# Designing a nanobody against a DUF7716 protein

The target is a DUF7716 domain-containing protein from Burkholderiales.

Target sequence: MKTYRSVQDLLDELDSLDWDSALFVDHRAWMADPWHAEILLLEGDDELEDVAPGTHLPKIAKSRNMRQLFDMQTFRGIVEFERRRNSTASLADIVFAVNYYREMDDFYDPQD

Starting nanobody, numbered sequentially along the chain: QVQLQESGGGLVQAGDSLRLSCTTSGSPYLPLVVGWFRQAPGEEREFGASILLHGTTNYADSVKGRFTISRDNAKNTVYLQMNSLKAEDTAVYYCAANFGVKLTDAEDADYWGQGTQVTVSS

Predicted complex (target, then binder):
């Protein structure tokens, strides 16, 4: 289990993170201020499968009023796609791409 | 903490144009979506227009072709150019924002301005 105090701190470690992990946030905090929202990283079966009764939500995420933002595989795919199409992508560009995918279930591509 | 301030409201005649401004402060990051809602007396706030960080726009059918939303990210400002104004456009206009990619219902907004009155006389 890891906790990040900002999305920038998460992105700085992104390439070293276990692809078999998932990211959790308080969705209201994330939407209001994604740059300072706390991000919970859960790794492996023992953390991700210890779920609240009748849900797929890990107990530790539920106790923190958090829901899954993305699994790591999807999150990395979103960041890599945005960086490939925009080699100078800012933090705001990355957060936009992440939230676009969450809302639209597709990668952000302004040429579409 | 994001703060929104509207300006540019006033009294105009039907057929006139008016430009509203919404300036963002209180955060090093611009809101990813900014939009305009309006509220006529006795009605709920209704969506008018929105603009994403990179310029994609969305308009309510009632204002399409007459209103143009734009943003100047260097000035932290979003504009609503209102042309061919009608008496039915009379309302308090509110700037709204979030850090998502959707702002078409009032409940989507995390931040609101105080509102600016637009009155269109016939």
């Amino acid at each position: 289990m890891k906790t990040y105090r900002s999305v920038q701190d998460l992105l700085d470690e992104l390439d070293s993170l276990d692809w078999d992990s998932a990211l959790f946030v308080d969705h209201r905090a994330w939407m209001a201020d994604p740059w300072h929202a706390e991000i919970l990283l859960l790794e492996g079966d023992d953390e991700l499968e210890d779920v609240a009764p009748g849900t797929h939500l890990p107990k530790i995420a539920k106790s923190r009023n958090m829901r899954q933002l993305f699994d790591m595989q999807t999150f990395r795919g979103i960041v890599e796609f945005e960086r490939r199409r925009n080699s100078t992508a800012s933090l705001a560009d990355i957060v936009f791409a992440v939230n676009y995918y969450r809302e639209m279930d597709d990668f952000y591509d302004p040429q579409d | 903490q994001v703060q929104l301030q509207e300006s540019g409201g006033g009294l105009v005649q039907a057929g006139d144009s008016l430009r509203l401004s919404c300036t963002t402060s209180g955060s090093p990051y611009l809101p990813l979506v900014v939009g305009w809602f309006r509220q006529a007396p006795g009605e709920e706030r209704e969506f008018g227009a929105s603009i994403l960080l990179h310029g994609t726009t969305n308009y309510a059918d009632s204002v399409k072709g007459r209103f143009t939303i734009s943003r100047d990210n260097a000035k932290n400002t979003v504009y609503l150019q209102m042309n061919s104004l009608k008496a039915e456009d009379t309302a308090v206009y509110y700037c709204a924002a979030n850090f998502g990619v959707k702002l078409t219902d009032a409940e989507d907004a995390d931040y609101w301005g105080q509102g600016t009155q637009v009155t269109v006389s016939s």

Every structure here is predicted, and every statement about binding is inferred from those predictions, not measured.

## Tyrosines in CDR3 and CDR1

The first candidate has tryptophan in place of the binder's Tyr111, in CDR3, and ranks lower than the starting design. The ring system is larger, but neither design docks reliably, so contacts cannot explain the result. The start remains the incumbent, the best design so far, on which the next candidate is built.

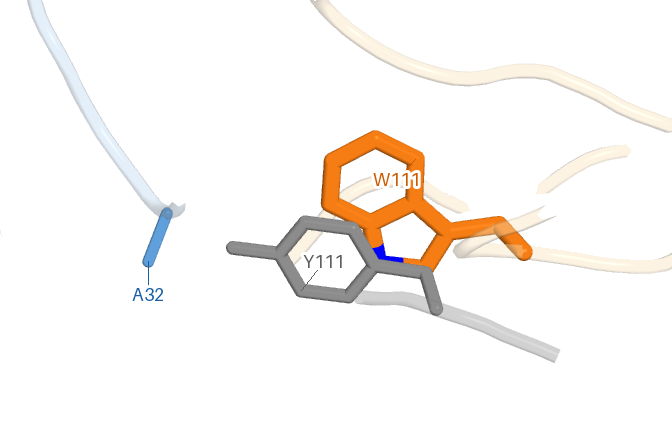
Tryptophan in place of Tyr111 near target Ala32, with the old side chain gray, the new one orange and the target blue. Only one of the repeated predictions is pictured each time, with dashes for its possible hydrogen bonds; only those that persist from model to model count as bonds in the text.

Valine in place of Tyr29, in CDR1, gives a poorer predicted binder. A small branched side chain replaces an aromatic ring, but the binder's placement is still too uncertain to say what is lost.

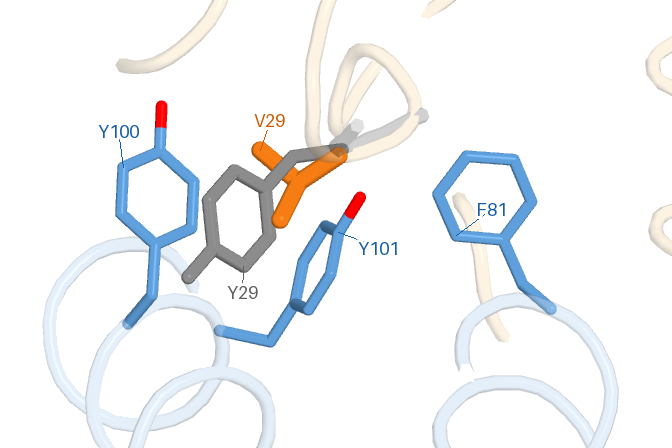
Valine in place of Tyr29, with target Phe81, Tyr100 and Tyr101 and the old binder overlaid on the new pose.

Histidine in place of Tyr29 leaves the ranking about where it was. A flat ring may be easier to accept here than valine, though without dependable docking this is a guess. Tyrosine stays.

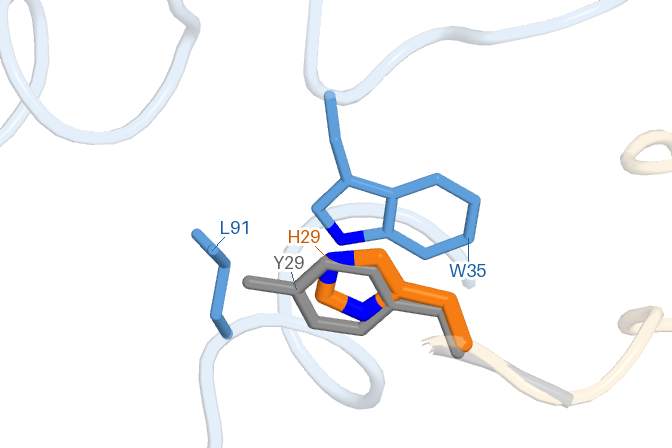
Histidine in place of Tyr29, with target Trp35 and Leu91.

With arginine in place of Tyr111, the candidate comes out behind in the prediction. A flexible, positive side chain does no more than tryptophan to settle the binder on the target, and again there are no trustworthy contacts to interpret.

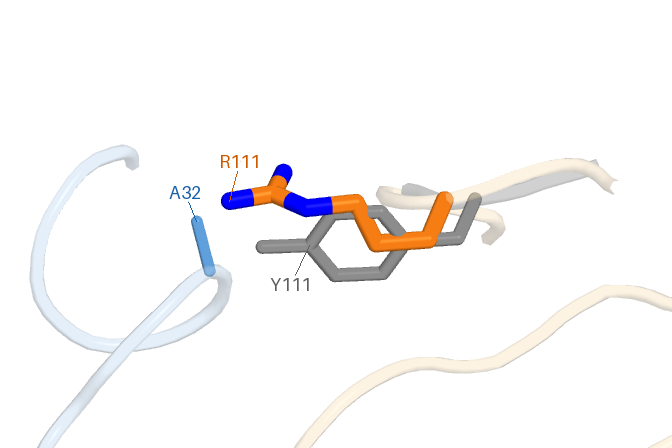
Arginine in place of Tyr111, with target Ala32.

## CDR2 and the end of CDR3

Threonine in place of Leu52, in CDR2, is predicted to strengthen binding, and this candidate becomes the incumbent. The binder now takes a well-defined position, with Thr52 resting against Phe96 on a target helix. Threonine is shorter and more polar than leucine, yet still offers a methyl group to an aromatic ring. Its smaller size may let the loop approach the target.

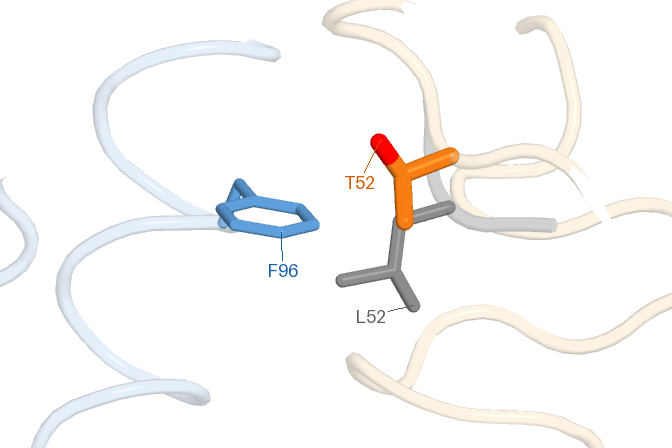
Threonine in place of Leu52, with target Phe96.

Aspartate in place of Leu53, together with asparagine in place of His54, ranks far lower. In the incumbent, Leu53 touches target Ala92, while His54 hydrogen-bonds to target Asp93 and Tyr108 and lies against the rings of Phe96 and Tyr108. The candidate has no reliable placement. Removing a hydrophobic side chain and a ring, while adding negative charge near Asp93, could all contribute, but the two changes cannot be separated.

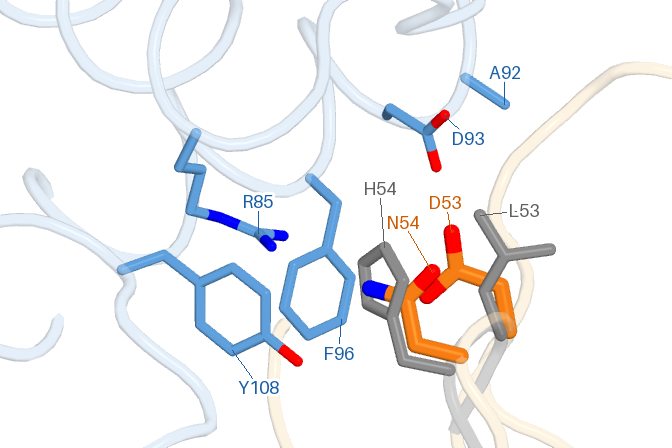
Aspartate in place of Leu53 and asparagine in place of His54, overlaid on the earlier pose, with target Ala92, Asp93, Phe96 and Tyr108.

Aspartate in place of Tyr111 is predicted to diminish binding sharply. The incumbent's tyrosine hydrogen-bonds to the backbone of target Ala32, and with aspartate the docking becomes uncertain. The short carboxylate probably cannot reproduce that bond, and its charge would be costly to shield from water.

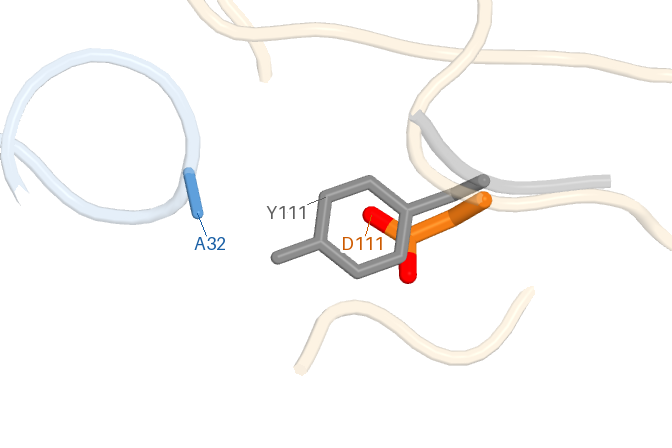
Aspartate in place of Tyr111, with target Ala32.

Arginine in place of both Leu53 and His54 makes a much poorer predicted binder. The defined pose disappears, along with the contacts to target Ala92, Asp93, Phe96 and Tyr108. Positive charge might seem a match for Asp93, but two bulky, charged neighbors may be too much for this largely nonpolar patch. Either change could be responsible.

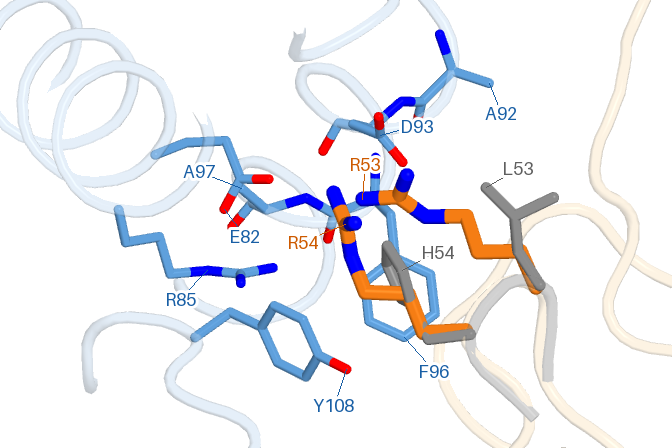
Arginine in place of Leu53 and His54, overlaid on the earlier pose, with target residues including Ala92, Asp93, Phe96 and Tyr108.

Methionine in place of His54, on its own, comes out far behind in the prediction. The binder again has no settled position, so altering residue 54 is enough to upset this incumbent. Methionine can lie against aromatic rings but cannot replace histidine's hydrogen bonds to target Asp93 and Tyr108, which suggests that polar character matters here.

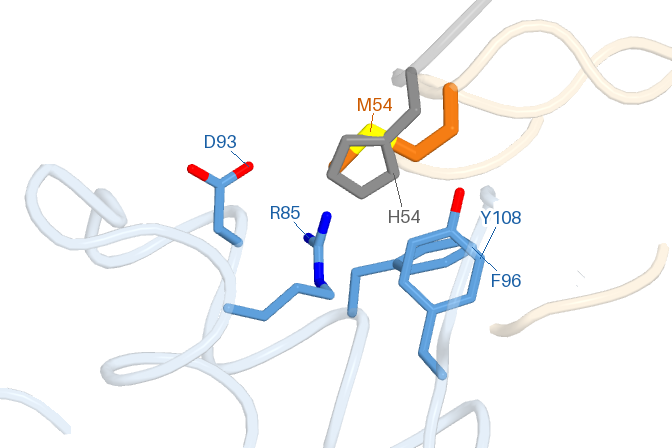
Methionine in place of His54, with target Arg85, Asp93, Phe96 and Tyr108.

## Nonpolar contacts of CDR1 and CDR3

Isoleucine in place of the binder's Leu32, in CDR1, is predicted to weaken binding greatly. Leucine sits against target Phe96, whereas the isoleucine candidate cannot be placed with confidence. The two are isomers, so shape is the likely cause: isoleucine branches next to the backbone, where it may crowd the loop.

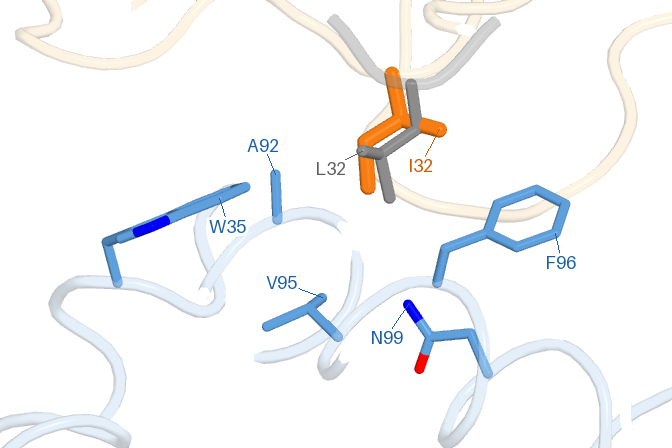
Isoleucine in place of Leu32, with target Trp35, Ala92, Val95, Phe96 and Asn99.

Phenylalanine in place of Leu32 gives a better predicted binder and is carried forward. Where leucine reaches only target Phe96, the ring also meets Trp35, Ala92 and Val95, bridging a target loop and one face of a helix. Fuller coverage of this hydrophobic patch apparently outweighs losses in CDR2, where Leu53 leaves target Ala92 and His54 gives up its hydrogen bond to target Asp93.

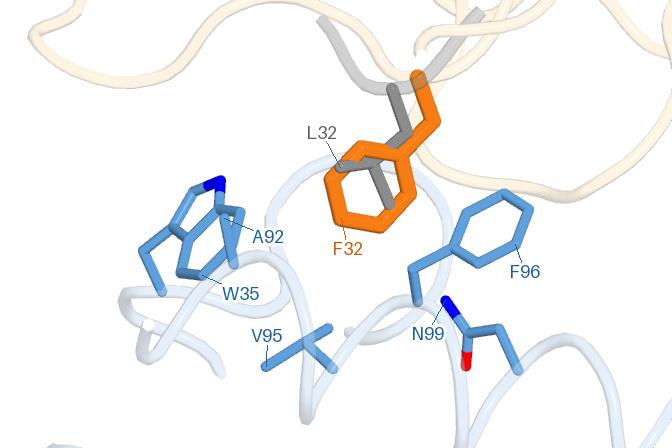
Phenylalanine in place of Leu32, with target Trp35, Ala92, Val95, Phe96 and Asn99.

A candidate with leucine in place of both Phe99 and Gly100, in CDR3, ranks far lower. The incumbent's Phe99 lies against target Pro34 and Trp35, and its backbone hydrogen-bonds to target Asn99. Gly100 only grazes target Met31 and Phe96. With both replaced, no dependable pose remains. The ring may be missed, or a side chain at position 100 may not fit, and this pair cannot tell us which.

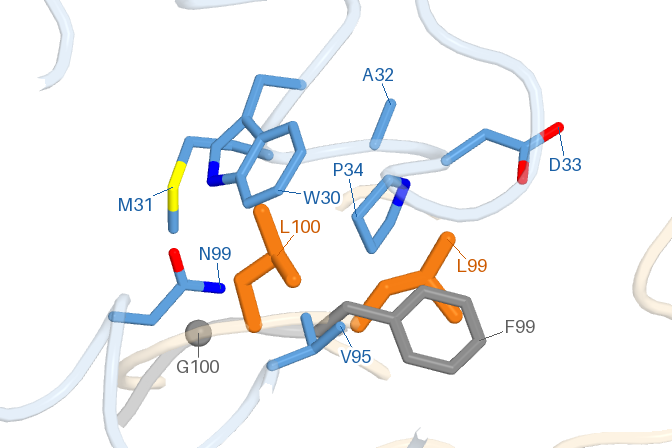
Leucine in place of Phe99 and Gly100, overlaid on the earlier pose, with target residues including Met31, Pro34 and Asn99.

Phenylalanine in place of Tyr29 is predicted to weaken binding. Both rings contact target Trp35 and Leu91, so the contacts leave unexplained why removing the hydroxyl is a setback.

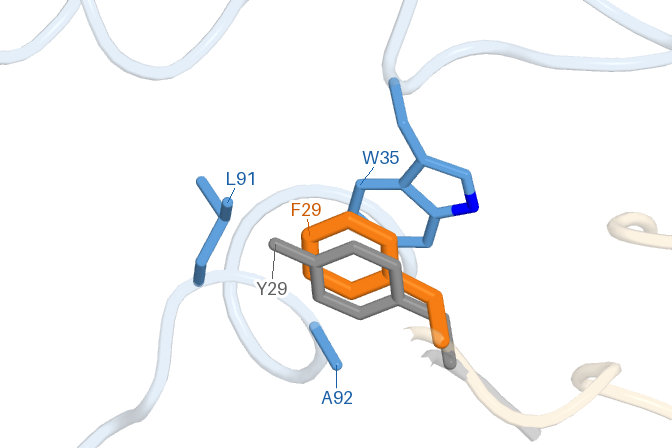
Phenylalanine in place of Tyr29, with target Trp35, Leu91 and Ala92.

## Around target Asp93 and Ala32

Lysine in place of His54, combined with valine in place of Asp110, comes out ahead in the prediction and becomes the incumbent. Lys54 keeps the packing against target Phe96 and Tyr108, and trades the hydrogen bond to Tyr108 for a salt bridge with Asp93. In CDR3, Asp110 touches only target Ala32, whereas Val110 also reaches Met31. The binder's Phe99 now contacts both residues too, and forms a backbone-to-backbone hydrogen bond with Met31. Each change is chemically plausible, one pairing opposite charges and the other matching nonpolar surfaces, but neither can take the credit alone.

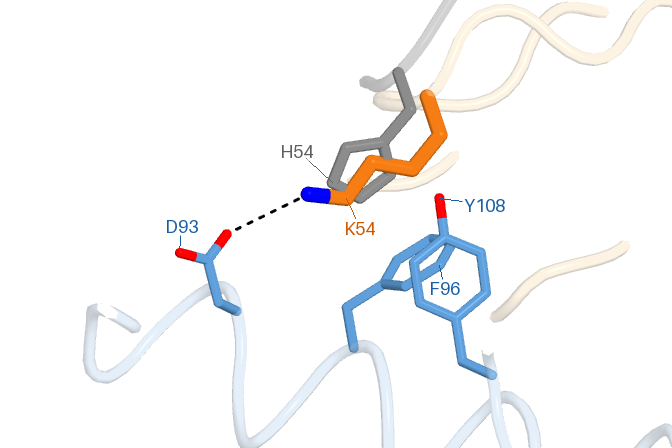
Lysine in place of His54, with target Asp93, Phe96 and Tyr108.

Methionine in place of Lys54 yields a far poorer predicted binder. It still rests against target Phe96 and Tyr108, but the salt bridge to Asp93 is gone. In CDR3, Val101 also loses target Phe96, and Lys102 loses target Met104. Methionine has now fallen well short of both histidine and lysine, suggesting that packing alone is insufficient at this position.

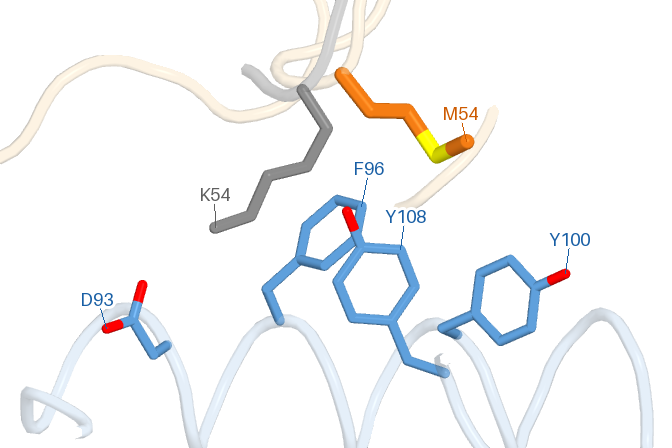
Methionine in place of Lys54, with target Asp93, Phe96, Tyr100 and Tyr108.

Leucine in place of Tyr111 is predicted to boost binding, and the change is kept. Leucine stays against target Ala32 without tyrosine's hydrogen bond to its backbone. Elsewhere, Tyr29 gains contact with target Ala92 and Val110 with target Arg28. Meanwhile Lys54 loses its salt bridge and its contact with target Phe96, and Lys102 parts from target Met104. A compact nonpolar residue may let the binder settle differently, though these mixed shifts do not fully explain the gain. Note that the salt bridge appears dispensable in this setting.

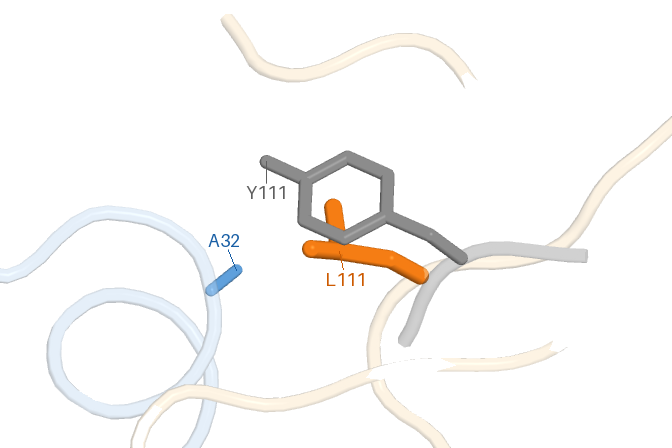
Leucine in place of Tyr111, with target Ala32.

Glycine in place of Thr56, with tyrosine back in place of Leu111, ranks about level with the incumbent, which stays. Neither residue at position 56 makes lasting contact with the target. Tyr111 regains its hydrogen bond to the backbone of target Ala32, Lys54 pairs with target Asp93 again, and both Thr52 and Lys54 return to target Phe96. Since tyrosine alone ranks below leucine, glycine may compensate, perhaps by making CDR2 more flexible.

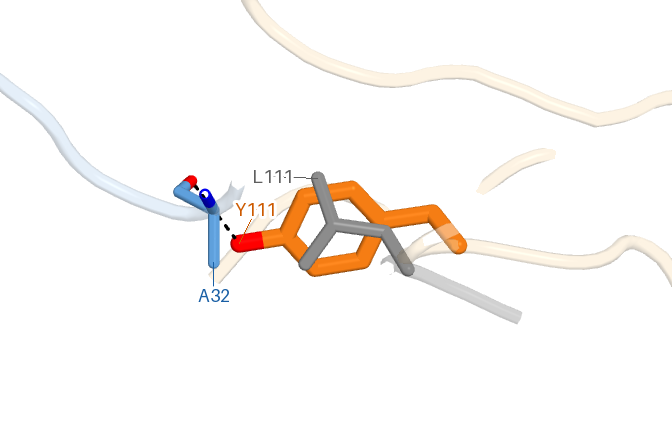
Tyrosine in place of Leu111, with target Ala32.

Tryptophan in place of Phe99 comes out far behind in the prediction. It keeps the contacts with target Pro34, Trp35 and Asn99 and adds a hydrogen bond to the backbone of Ala32. However, it loses the packing against Met31 and Ala32 and the backbone bond to Met31. The binder's Glu107 and Ala109 also lose their backbone hydrogen bonds to target Arg28, and Phe32 leaves target Ala92. The larger ring probably pushes CDR3 out of its close fit.

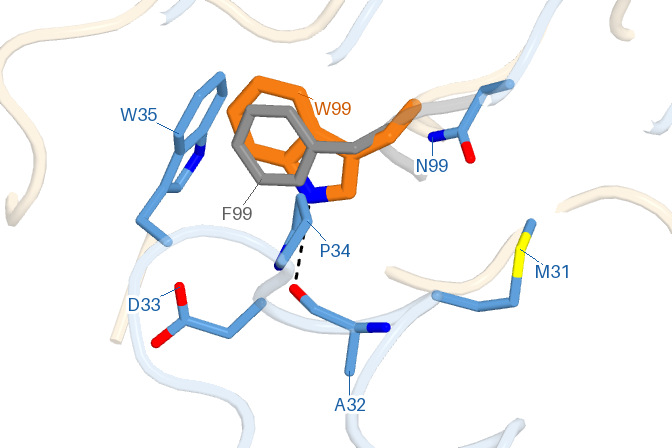
Tryptophan in place of Phe99, with target Met31, Ala32, Asp33, Pro34, Trp35 and Asn99.

## The interface as a whole

The best design has phenylalanine in place of Leu32, threonine in place of Leu52, lysine in place of His54, valine in place of Asp110 and leucine in place of Tyr111. It is a far better predicted binder than the start, and its interface is modelled with confidence.

Final sequence: QVQLQESGGGLVQAGDSLRLSCTTSGSPYLPFVVGWFRQAPGEEREFGASITLKGTTNYADSVKGRFTISRDNAKNTVYLQMNSLKAEDTAVYYCAANFGVKLTDAEDAVLWGQGTQVTVSS

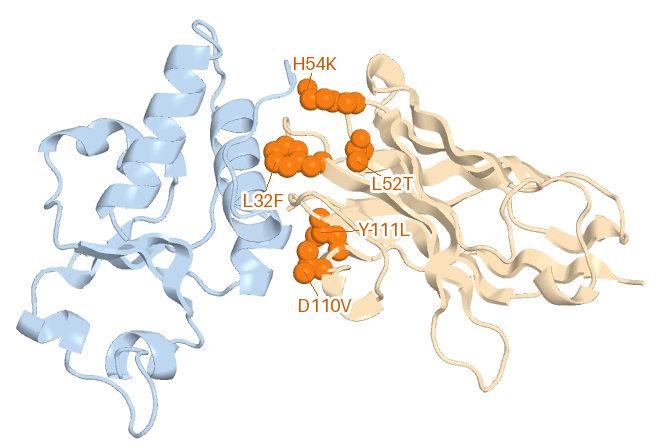
The whole final complex, with the target pale blue, the binder pale orange and the side chains that differ from the start as orange spheres.

The predictions favor aromatic side chains over the target's hydrophobic patch. The binder's Phe32 covers target Trp35, Ala92, Val95 and Phe96, with Tyr29 also meeting Trp35 and Ala92. The binder's Phe99 spans target Met31, Ala32, Pro34 and Trp35, while its backbone bonds to Met31 and Asn99.

Around these rings, they favor compact nonpolar residues in CDR3: Val101 against target Phe96, Tyr100 and Glu103, Val110 against target Arg28, Met31 and Ala32, and Leu111 against target Ala32. The backbones of Glu107 and Ala109 hold target Arg28. In CDR2, they prefer threonine to leucine at position 52, and lysine or histidine to methionine at 54, although neither position keeps a steady target contact in the best design.

The predictions argue against isoleucine at binder position 32, tryptophan at 99, valine or phenylalanine at 29, and charged residues or tryptophan at 111. They also disfavor paired leucines at 99 and 100, and either paired arginines or aspartate with asparagine at 53 and 54. On this surface they reward a close match in shape, and even a chemically conservative change can rank far lower.